Client: A cysteine in a loop, just ahead of a helix, marks the site on my target, a UPF0033 domain-containing protein from Gammaproteobacteria. The binder is a nanobody.

Target: MKIDAIGLICPEPIMLLHKAIHESDSGQIIELIATDPAAKKDVEKFCEFLCHQLISFEKKDDQLIFRIKKK

Starting nanobody: EVQLVESGGGLVQAGGSLRLSCAASGFPISNAFLYWYRQAPGKEREWVAAISLSGVIKYADSVKGRFTISRDNSKNTVYLQMNSLKPEDTAVYYCNVYHLTKSGSFDEYWGQGTQVTVSS

Modelled complex:
Amino acid sequence: MKIDAIGLICPEPIMLLHKAIHESDSGQIIELIATDPAAKKDVEKFCEFLCHQLISFEKKDDQLIFRIKKK
Amino acid sequence: EVQLVESGGGLVQAGGSLRLSCAASGFPISNAFLYWYRQAPGKEREWVAAISLSGVIKYADSVKGRFTISRDNSKNTVYLQMNSLKPEDTAVYYCNVYHLTKSGSFDEYWGQGTQVTVSS
Repeated sequence: MKIDAIGLICPEPIMLLHKAIHESDSGQIIELIATDPAAKKDVEKFCEFLCHQLISFEKKDDQLIFRIKKK
Repeated sequence: EVQLVESGGGLVQAGGSLRLSCAASGFPISNAFLYWYRQAPGKEREWVAAISLSGVIKYADSVKGRFTISRDNSKNTVYLQMNSLKPEDTAVYYCNVYHLTKSGSFDEYWGQGTQVTVSS
């Protein structure tokens, strides 16, 4: 599942991630693309608190690309 | 029971300062997005300042350098220190919180607002 959060500012990228997690099955992988610099630390906190796995993070130009595995 | 109680508003002359408080009960502010908004009469509500879920702080351009958002987790309270106030800052100020629950949902809460009036 891919989430396009380009141009969105907090809390919107995390709210979209939350919705995608809710709609997913355990073990599914979600890709989030965001441009808000706050998203990196917010995704880390979200995954840590809810015990989802942040598989990878990549910064490409001004885009932040996350891959998250639902616990 | 969840409550947000704002305080610290009032009448102040231009160039003055006020500190707003938003005391939260029923949930910890450490797992939340924390916002201040304001709404002047006849205008749409506008964002003022935020502390993100991870603690990243942001301001609207119109208040940057004059306003400071902070929190005290031991008092479960969010603050807005407003310095160098201008008549344009006159509005009802609202505390807004998105609390991340352990079930993975966000609960949204708003305070009732506190009036700030800046006279010239």

Consultant: The structures here are computed, and each verdict rests on a prediction, not a measured affinity. Numbering is sequential along each chain, not by antibody convention. The nanobody's CDR1 loop covers that cysteine, target C10, and neighbouring P11. CDR2 meets the target helix carrying D42, while CDR3 reaches target M15, H18, F46 and F49.

Client: Call the best design so far the parent sequence. Predict the effect of the binder mutation Y35->F on complex formation.

Consultant: Complex formation is predicted to be favoured. This CDR1 ring loses its hydrogen bond to the backbone of target C10 but stays against C10 and P11. Perhaps burying the hydroxyl costs more than its bond repays. This mutant becomes the parent sequence.

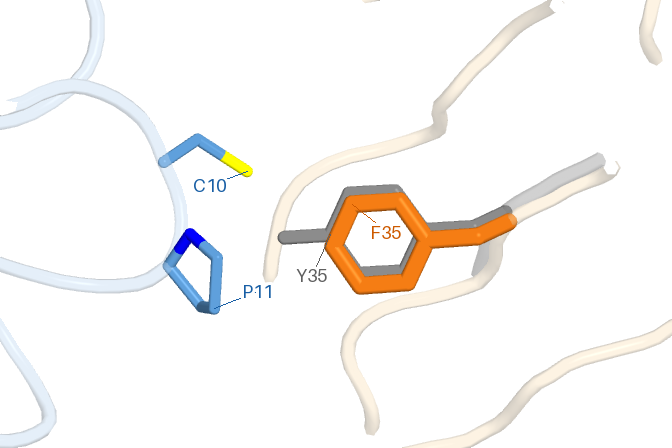
Y35->F beside target C10 and P11, with the old side chain gray, the new one orange and target residues blue. The close-ups each come from a single predicted structure, whose polar contacts are dashed; a bond that most other predictions lack is treated as absent in the text.

Client: Can you tell me whether F33->I makes it a weaker binder?

Consultant: Yes, a far weaker one, by prediction. In CDR1, F33 lies against target C10, P11, I14 and D42. The mutant has no reliable placement, so contacts cannot show what isoleucine does in this background. F33 stays.

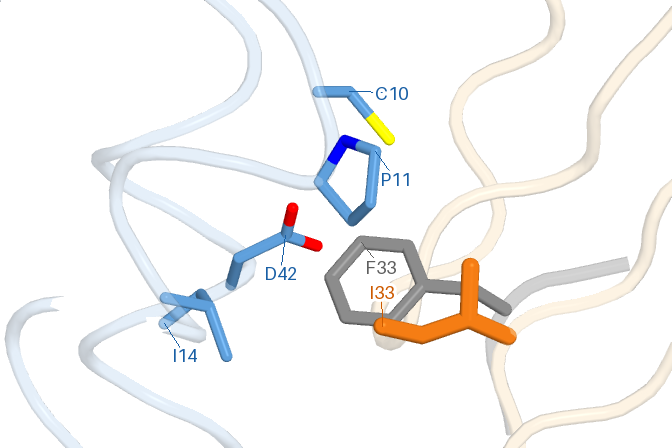
F33->I beside target C10, P11, I14 and D42.

Client: Does G104->Y weaken binding?

Consultant: Yes, predicted binding is much weaker. The backbone of G104, in CDR3, hydrogen-bonds to target H18, and with tyrosine the binding geometry becomes uncertain. Glycine may allow a turn or close approach that a side chain hinders.

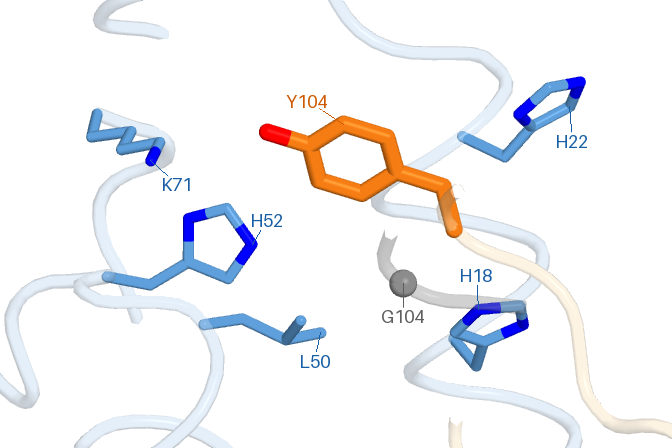
G104->Y with target H18, H22 and L50.

Client: True or false: L53->I, S54->R, L100->S and F106->W together would favour binding.

Consultant: False; they are predicted to disfavour it strongly. In the parent sequence, CDR2's L53 and S54 hydrogen-bond to target D42. In CDR3, L100 meets target F46 and F49, and F106 covers target I14, M15 and H18. No dependable complex emerges, and no single mutation can be blamed.

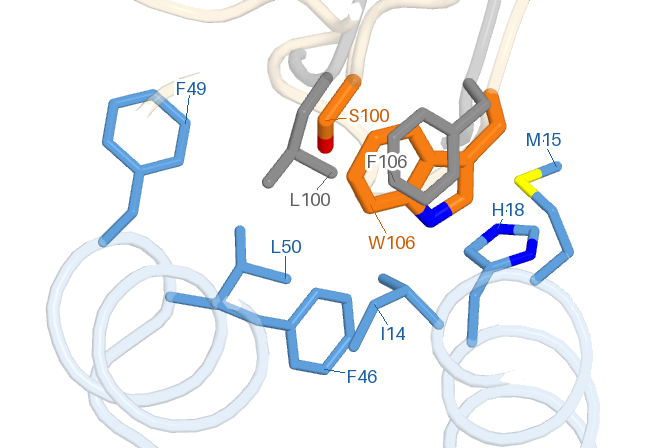
F106->W and L100->S laid onto the earlier design's pose, near target M15, H18, F46 and F49.

Client: Is the set F35->L, S54->D, S105->N and F106->I expected to enhance or reduce affinity?

Consultant: It is expected to reduce it. Binder L35 loses target C10 and binder I106 loses target I14, while position 105 still only grazes target H18. Binder D54 keeps its backbone bond to target D42 but loses the side-chain one, and the two acids may repel. New contacts from binder S52 to target C10 and binder L100 to target L50 apparently fail to compensate.

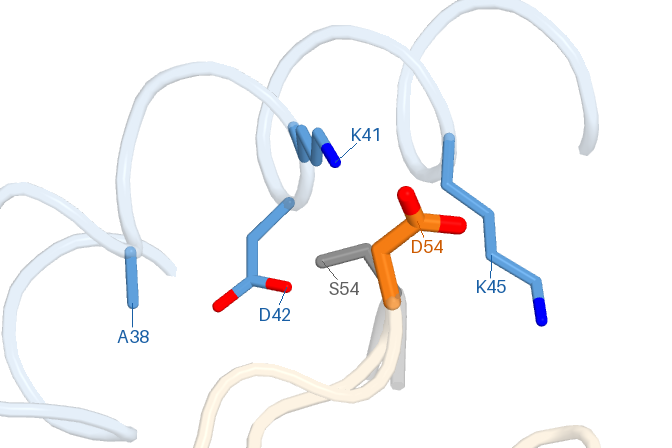
S54->D among target A38, K41, D42 and K45.

Client: What happens to binding with F33->I, F35->L, K102->R and F106->L?

Consultant: Predicted binding improves greatly, and this mutant becomes the parent sequence. In CDR3, R102 adds a hydrogen bond to the backbone of target F49, L106 gives up target I14 but bonds through its backbone to target H18, and L100 reaches target L50. CDR1 touches less: I33 keeps only target P11 and I14, L35 merely brushes target C10 and P11, and S30 loses its backbone bond to target K45.

The CDR3 gains may outweigh those losses, though no mutation can take the credit alone. F33->I fares badly by itself, so its effect seems to depend on its companions.

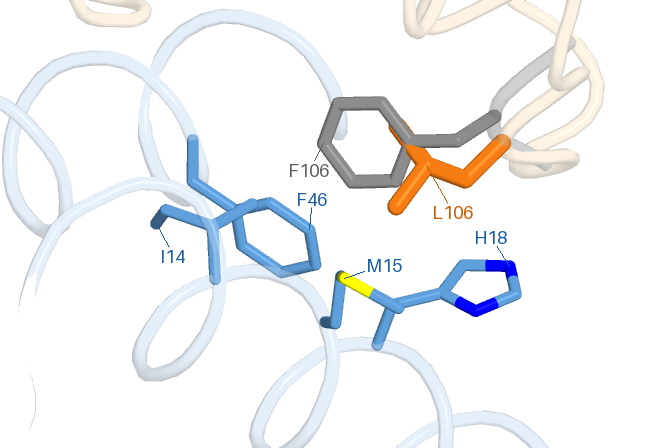
F106->L with target I14, M15, H18 and F46.

Client: Predict the effect of K58->P on complex formation.

Consultant: It is predicted to be favoured. This CDR2 position loses its salt bridge to target D36, and proline makes no lasting contact. However, binder framework residue W47 gains a hydrogen bond to the backbone of target C10, suggesting that the nanobody settles differently. P58 joins the parent sequence.

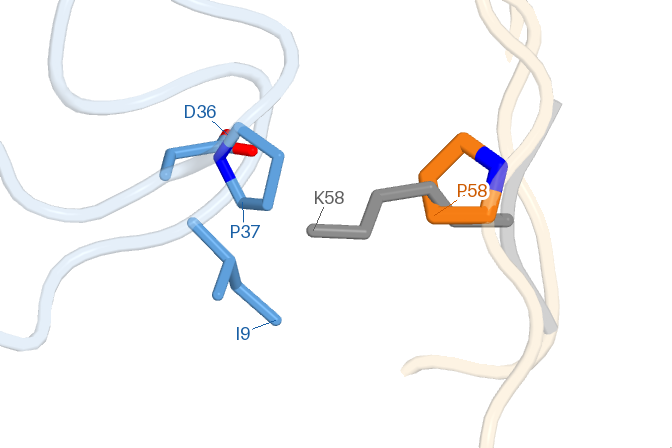
K58->P near target I9, D36 and P37.

Client: I wonder whether I33->Y, L53->I, Y98->L and L106->T make it a weaker binder.

Consultant: Yes, a much weaker one in the predictions. Binder Y33 gains a hydrogen bond to target D42, but binder I53 lacks leucine's backbone bond to that residue. In CDR3, L98 still meets target P11 and M15, T106 bonds to target H18 without leucine's packing against M15 and H18, and L100 loses target L50. The lost nonpolar contact may contribute.

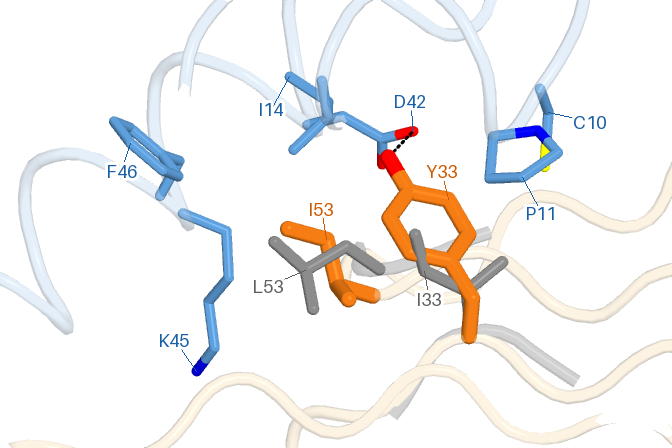
I33->Y and L53->I with target P11, I14, D42, K45 and F46.

Client: Does T101->P weaken binding?

Consultant: Yes, computed binding is far weaker. T101 only skims target F49 and L50, so its contacts hardly explain why the mutant cannot be placed reliably. Proline restricts the backbone and removes its amide hydrogen, which could distort CDR3.

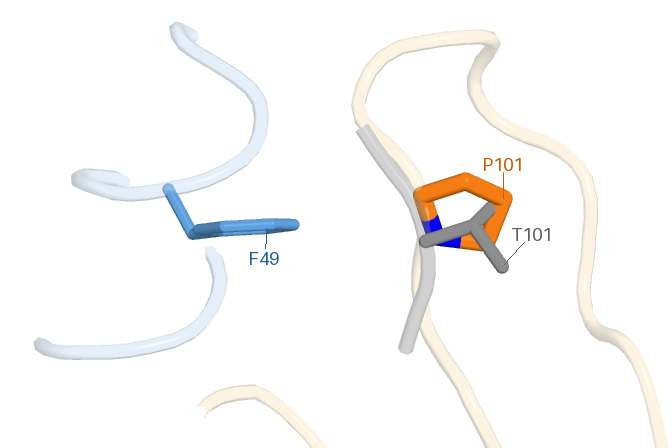
T101->P beside target F49.

Client: True or false: relative to the parent sequence, L35->Y would favour binding.

Consultant: False; it is predicted to disfavour binding heavily. Tyrosine keeps the contact with target P11 and hydrogen-bonds to target E12, but binder I33 loses target I14, and binder W47 loses its hold on target I9 and C10. Again tyrosine seems a poor fit here despite making a hydrogen bond.

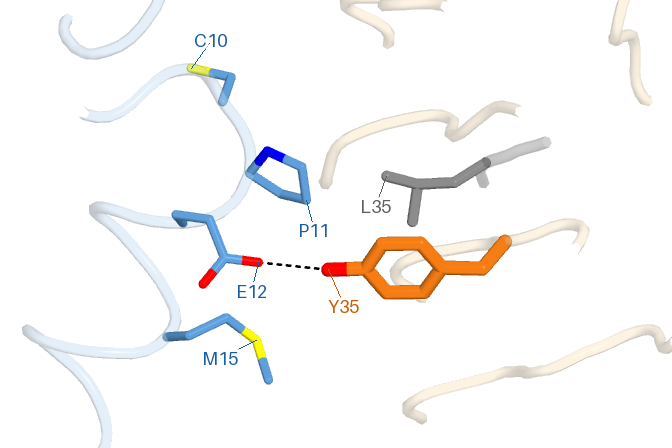
L35->Y with target C10, P11, E12 and M15.

Client: Is S105->D expected to enhance or reduce affinity?

Consultant: It is expected to do neither, with affinity about level. Serine at this CDR3 position grazes target H18, and aspartate grazes target H18 and H22. The position appears peripheral, and the parent sequence keeps S105.

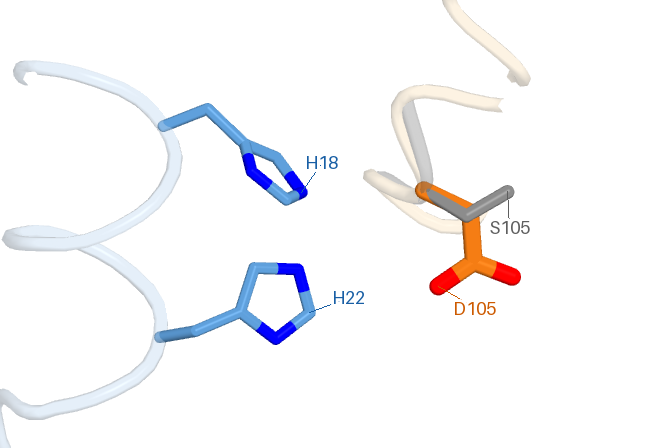
S105->D near target H18 and H22.

Client: What happens when the binder carries S54->Q?

Consultant: Modelled binding deteriorates sharply. Glutamine keeps the backbone bond to target D42 and lies against target K41 and K45, but loses serine's side-chain bond and packing with D42. As with aspartate here, the result suggests that a small hydroxyl donor suits the target's carboxylate better.

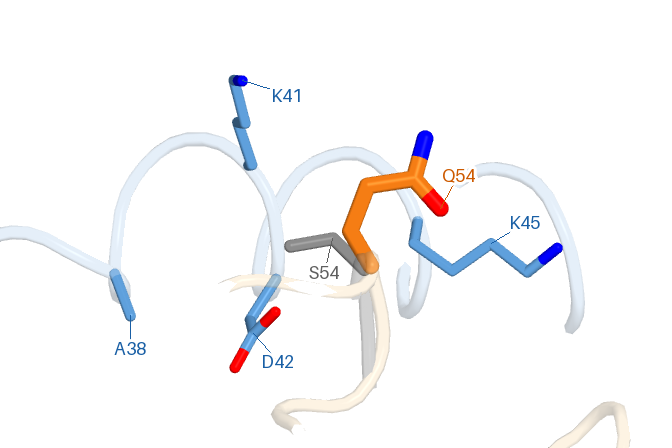
S54->Q among target A38, K41, D42 and K45.

Client: Predict how G104->T affects complex formation.

Consultant: It is predicted to be strongly disfavoured. The backbone bond to target H18 disappears, threonine only brushes target H22, and binder L100 loses target L50. With both threonine and tyrosine faring badly, the loop probably needs glycine's compactness or flexibility.

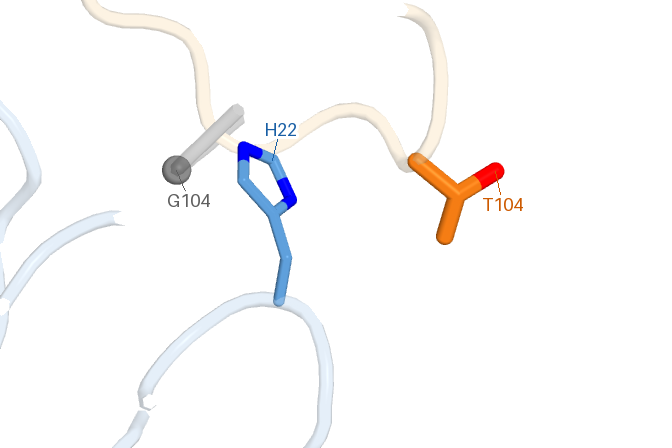
G104->T near target H22, with the old binder laid onto the new pose.

Client: Can you tell me whether S52->G, S54->T, R102->L and L106->F make a weaker binder?

Consultant: Yes, it is predicted to be far weaker, with no trustworthy bound arrangement. In the parent sequence, S52 and S54 hydrogen-bond to target D42, R102 rests on target F49, and L106 meets target M15 and H18. Glycine removes a hydroxyl that serves D42, one possible cause among several.

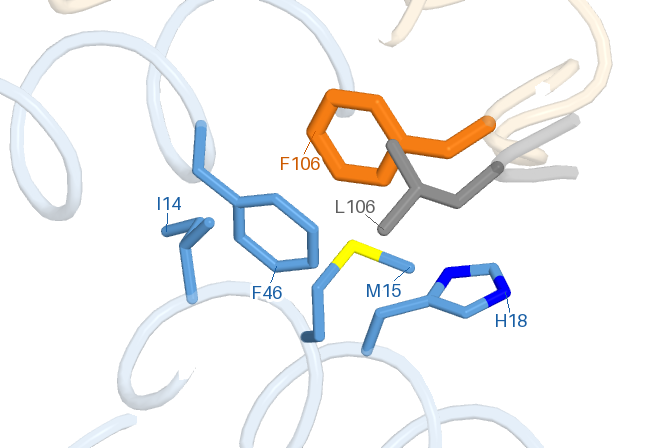
L106->F with target I14, M15, H18 and F46.

Client: Do A50->F, L100->I, R102->L and G104->T weaken binding?

Consultant: Yes, expected binding is much weaker, and the mutant's placement is uncertain. Beforehand, CDR2's small A50 touches target C10, binder L100 and R102 share target F49, and binder G104 bonds to target H18. G104->T is damaging alone, so this says little about the other mutations.

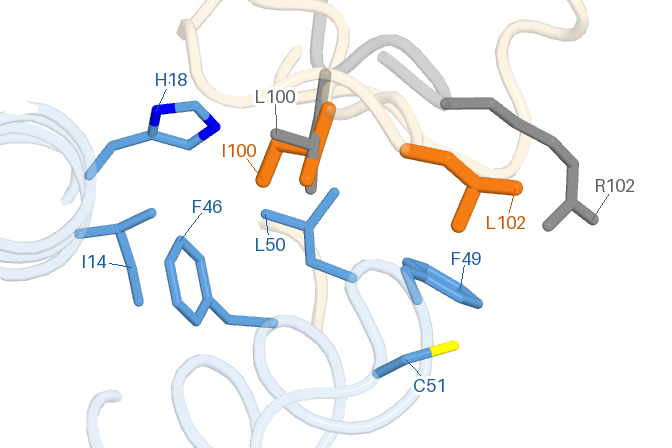
L100->I and R102->L near target F46, F49 and L50.

Client: True or false: P28->T, I33->F, P58->R and H99->P would favour binding.

Consultant: False; they are predicted to disfavour it. Binder F33 regains target C10 and D42, R58 restores the salt bridge to target D36, and binder N31 and S52 add contacts. Yet binder L35 loses target P11, and the hydrogen bonds from binder W47 to target C10 and binder L106 to target H18 vanish. Binder positions 28 and 99 have no stable contact before or after, so any effect of theirs is probably indirect.

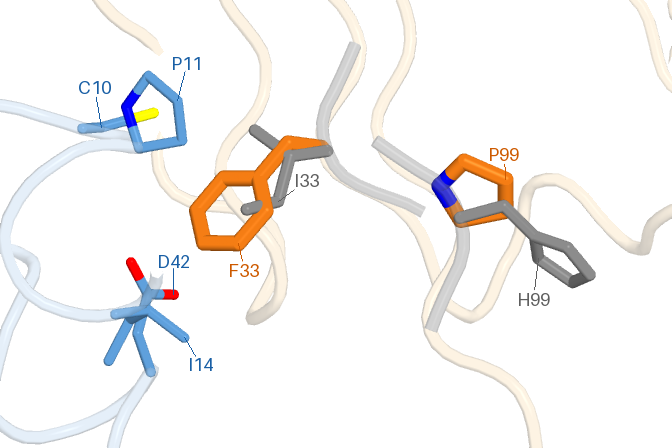
I33->F and H99->P with target C10, P11, I14 and D42.

Client: Are N31->V, S52->F, V56->I and R102->W expected to enhance or reduce affinity?

Consultant: They are expected to reduce it greatly, and no convincing complex is found. In the parent sequence, N31 and R102 touch target F49, V56 touches target A38, and S52 bonds to target D42. Phenylalanine cannot make that bond and may crowd CDR2, though its effect is not isolated.

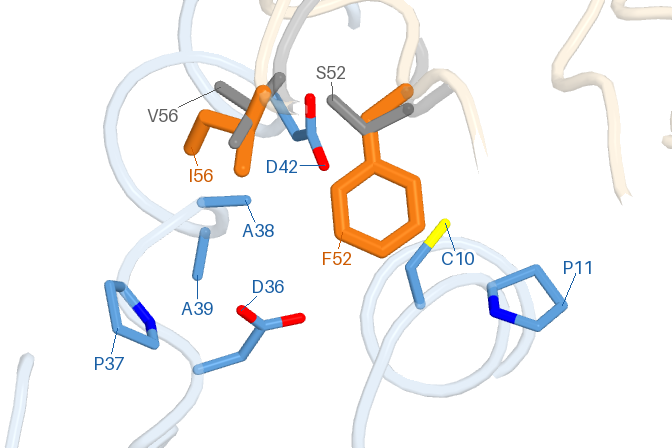
S52->F and V56->I laid onto the earlier design's pose, near target C10, A38 and D42.

Client: Which design comes out best overall?

Consultant: The one carrying F33->I, Y35->L, K58->P, K102->R and F106->L. Its predicted binding is far better than the start's, and its interface is modelled with confidence.

Final nanobody: EVQLVESGGGLVQAGGSLRLSCAASGFPISNAILLWYRQAPGKEREWVAAISLSGVIPYADSVKGRFTISRDNSKNTVYLQMNSLKPEDTAVYYCNVYHLTRSGSLDEYWGQGTQVTVSS

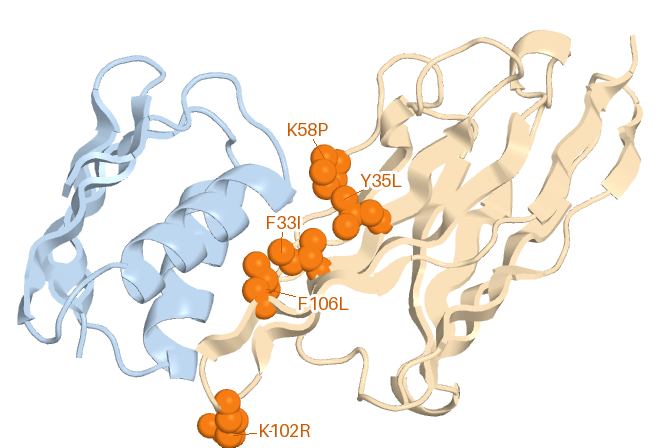
The whole final complex, with the target pale blue, the binder pale orange and side chains that differ from the start as orange spheres.

Client: What does this target want from a binder?

Consultant: The predictions favour small hydrogen-bond donors around target D42, supplied by binder S52 and S54 with help from the backbone of L53. Nonpolar side chains cover much of the rest: binder I33, L35 and Y98 surround target P11, binder L100 meets target F46, F49 and L50, and binder L106 lies on target M15 and H18. The support for I33, L35 and L106, along with binder R102 against target F49, applies to them as a set.

Backbone hydrogen bonds also appear important. The predictions favour glycine at binder 104, bonding to target H18, and proline at binder 58, which accompanies W47's bond to target C10.

They argue against tyrosine at binder 35, longer or acidic side chains at 54, proline at 101 and replacing G104. A new hydrogen bond or salt bridge is no assurance of better predicted binding, especially when existing contacts give way.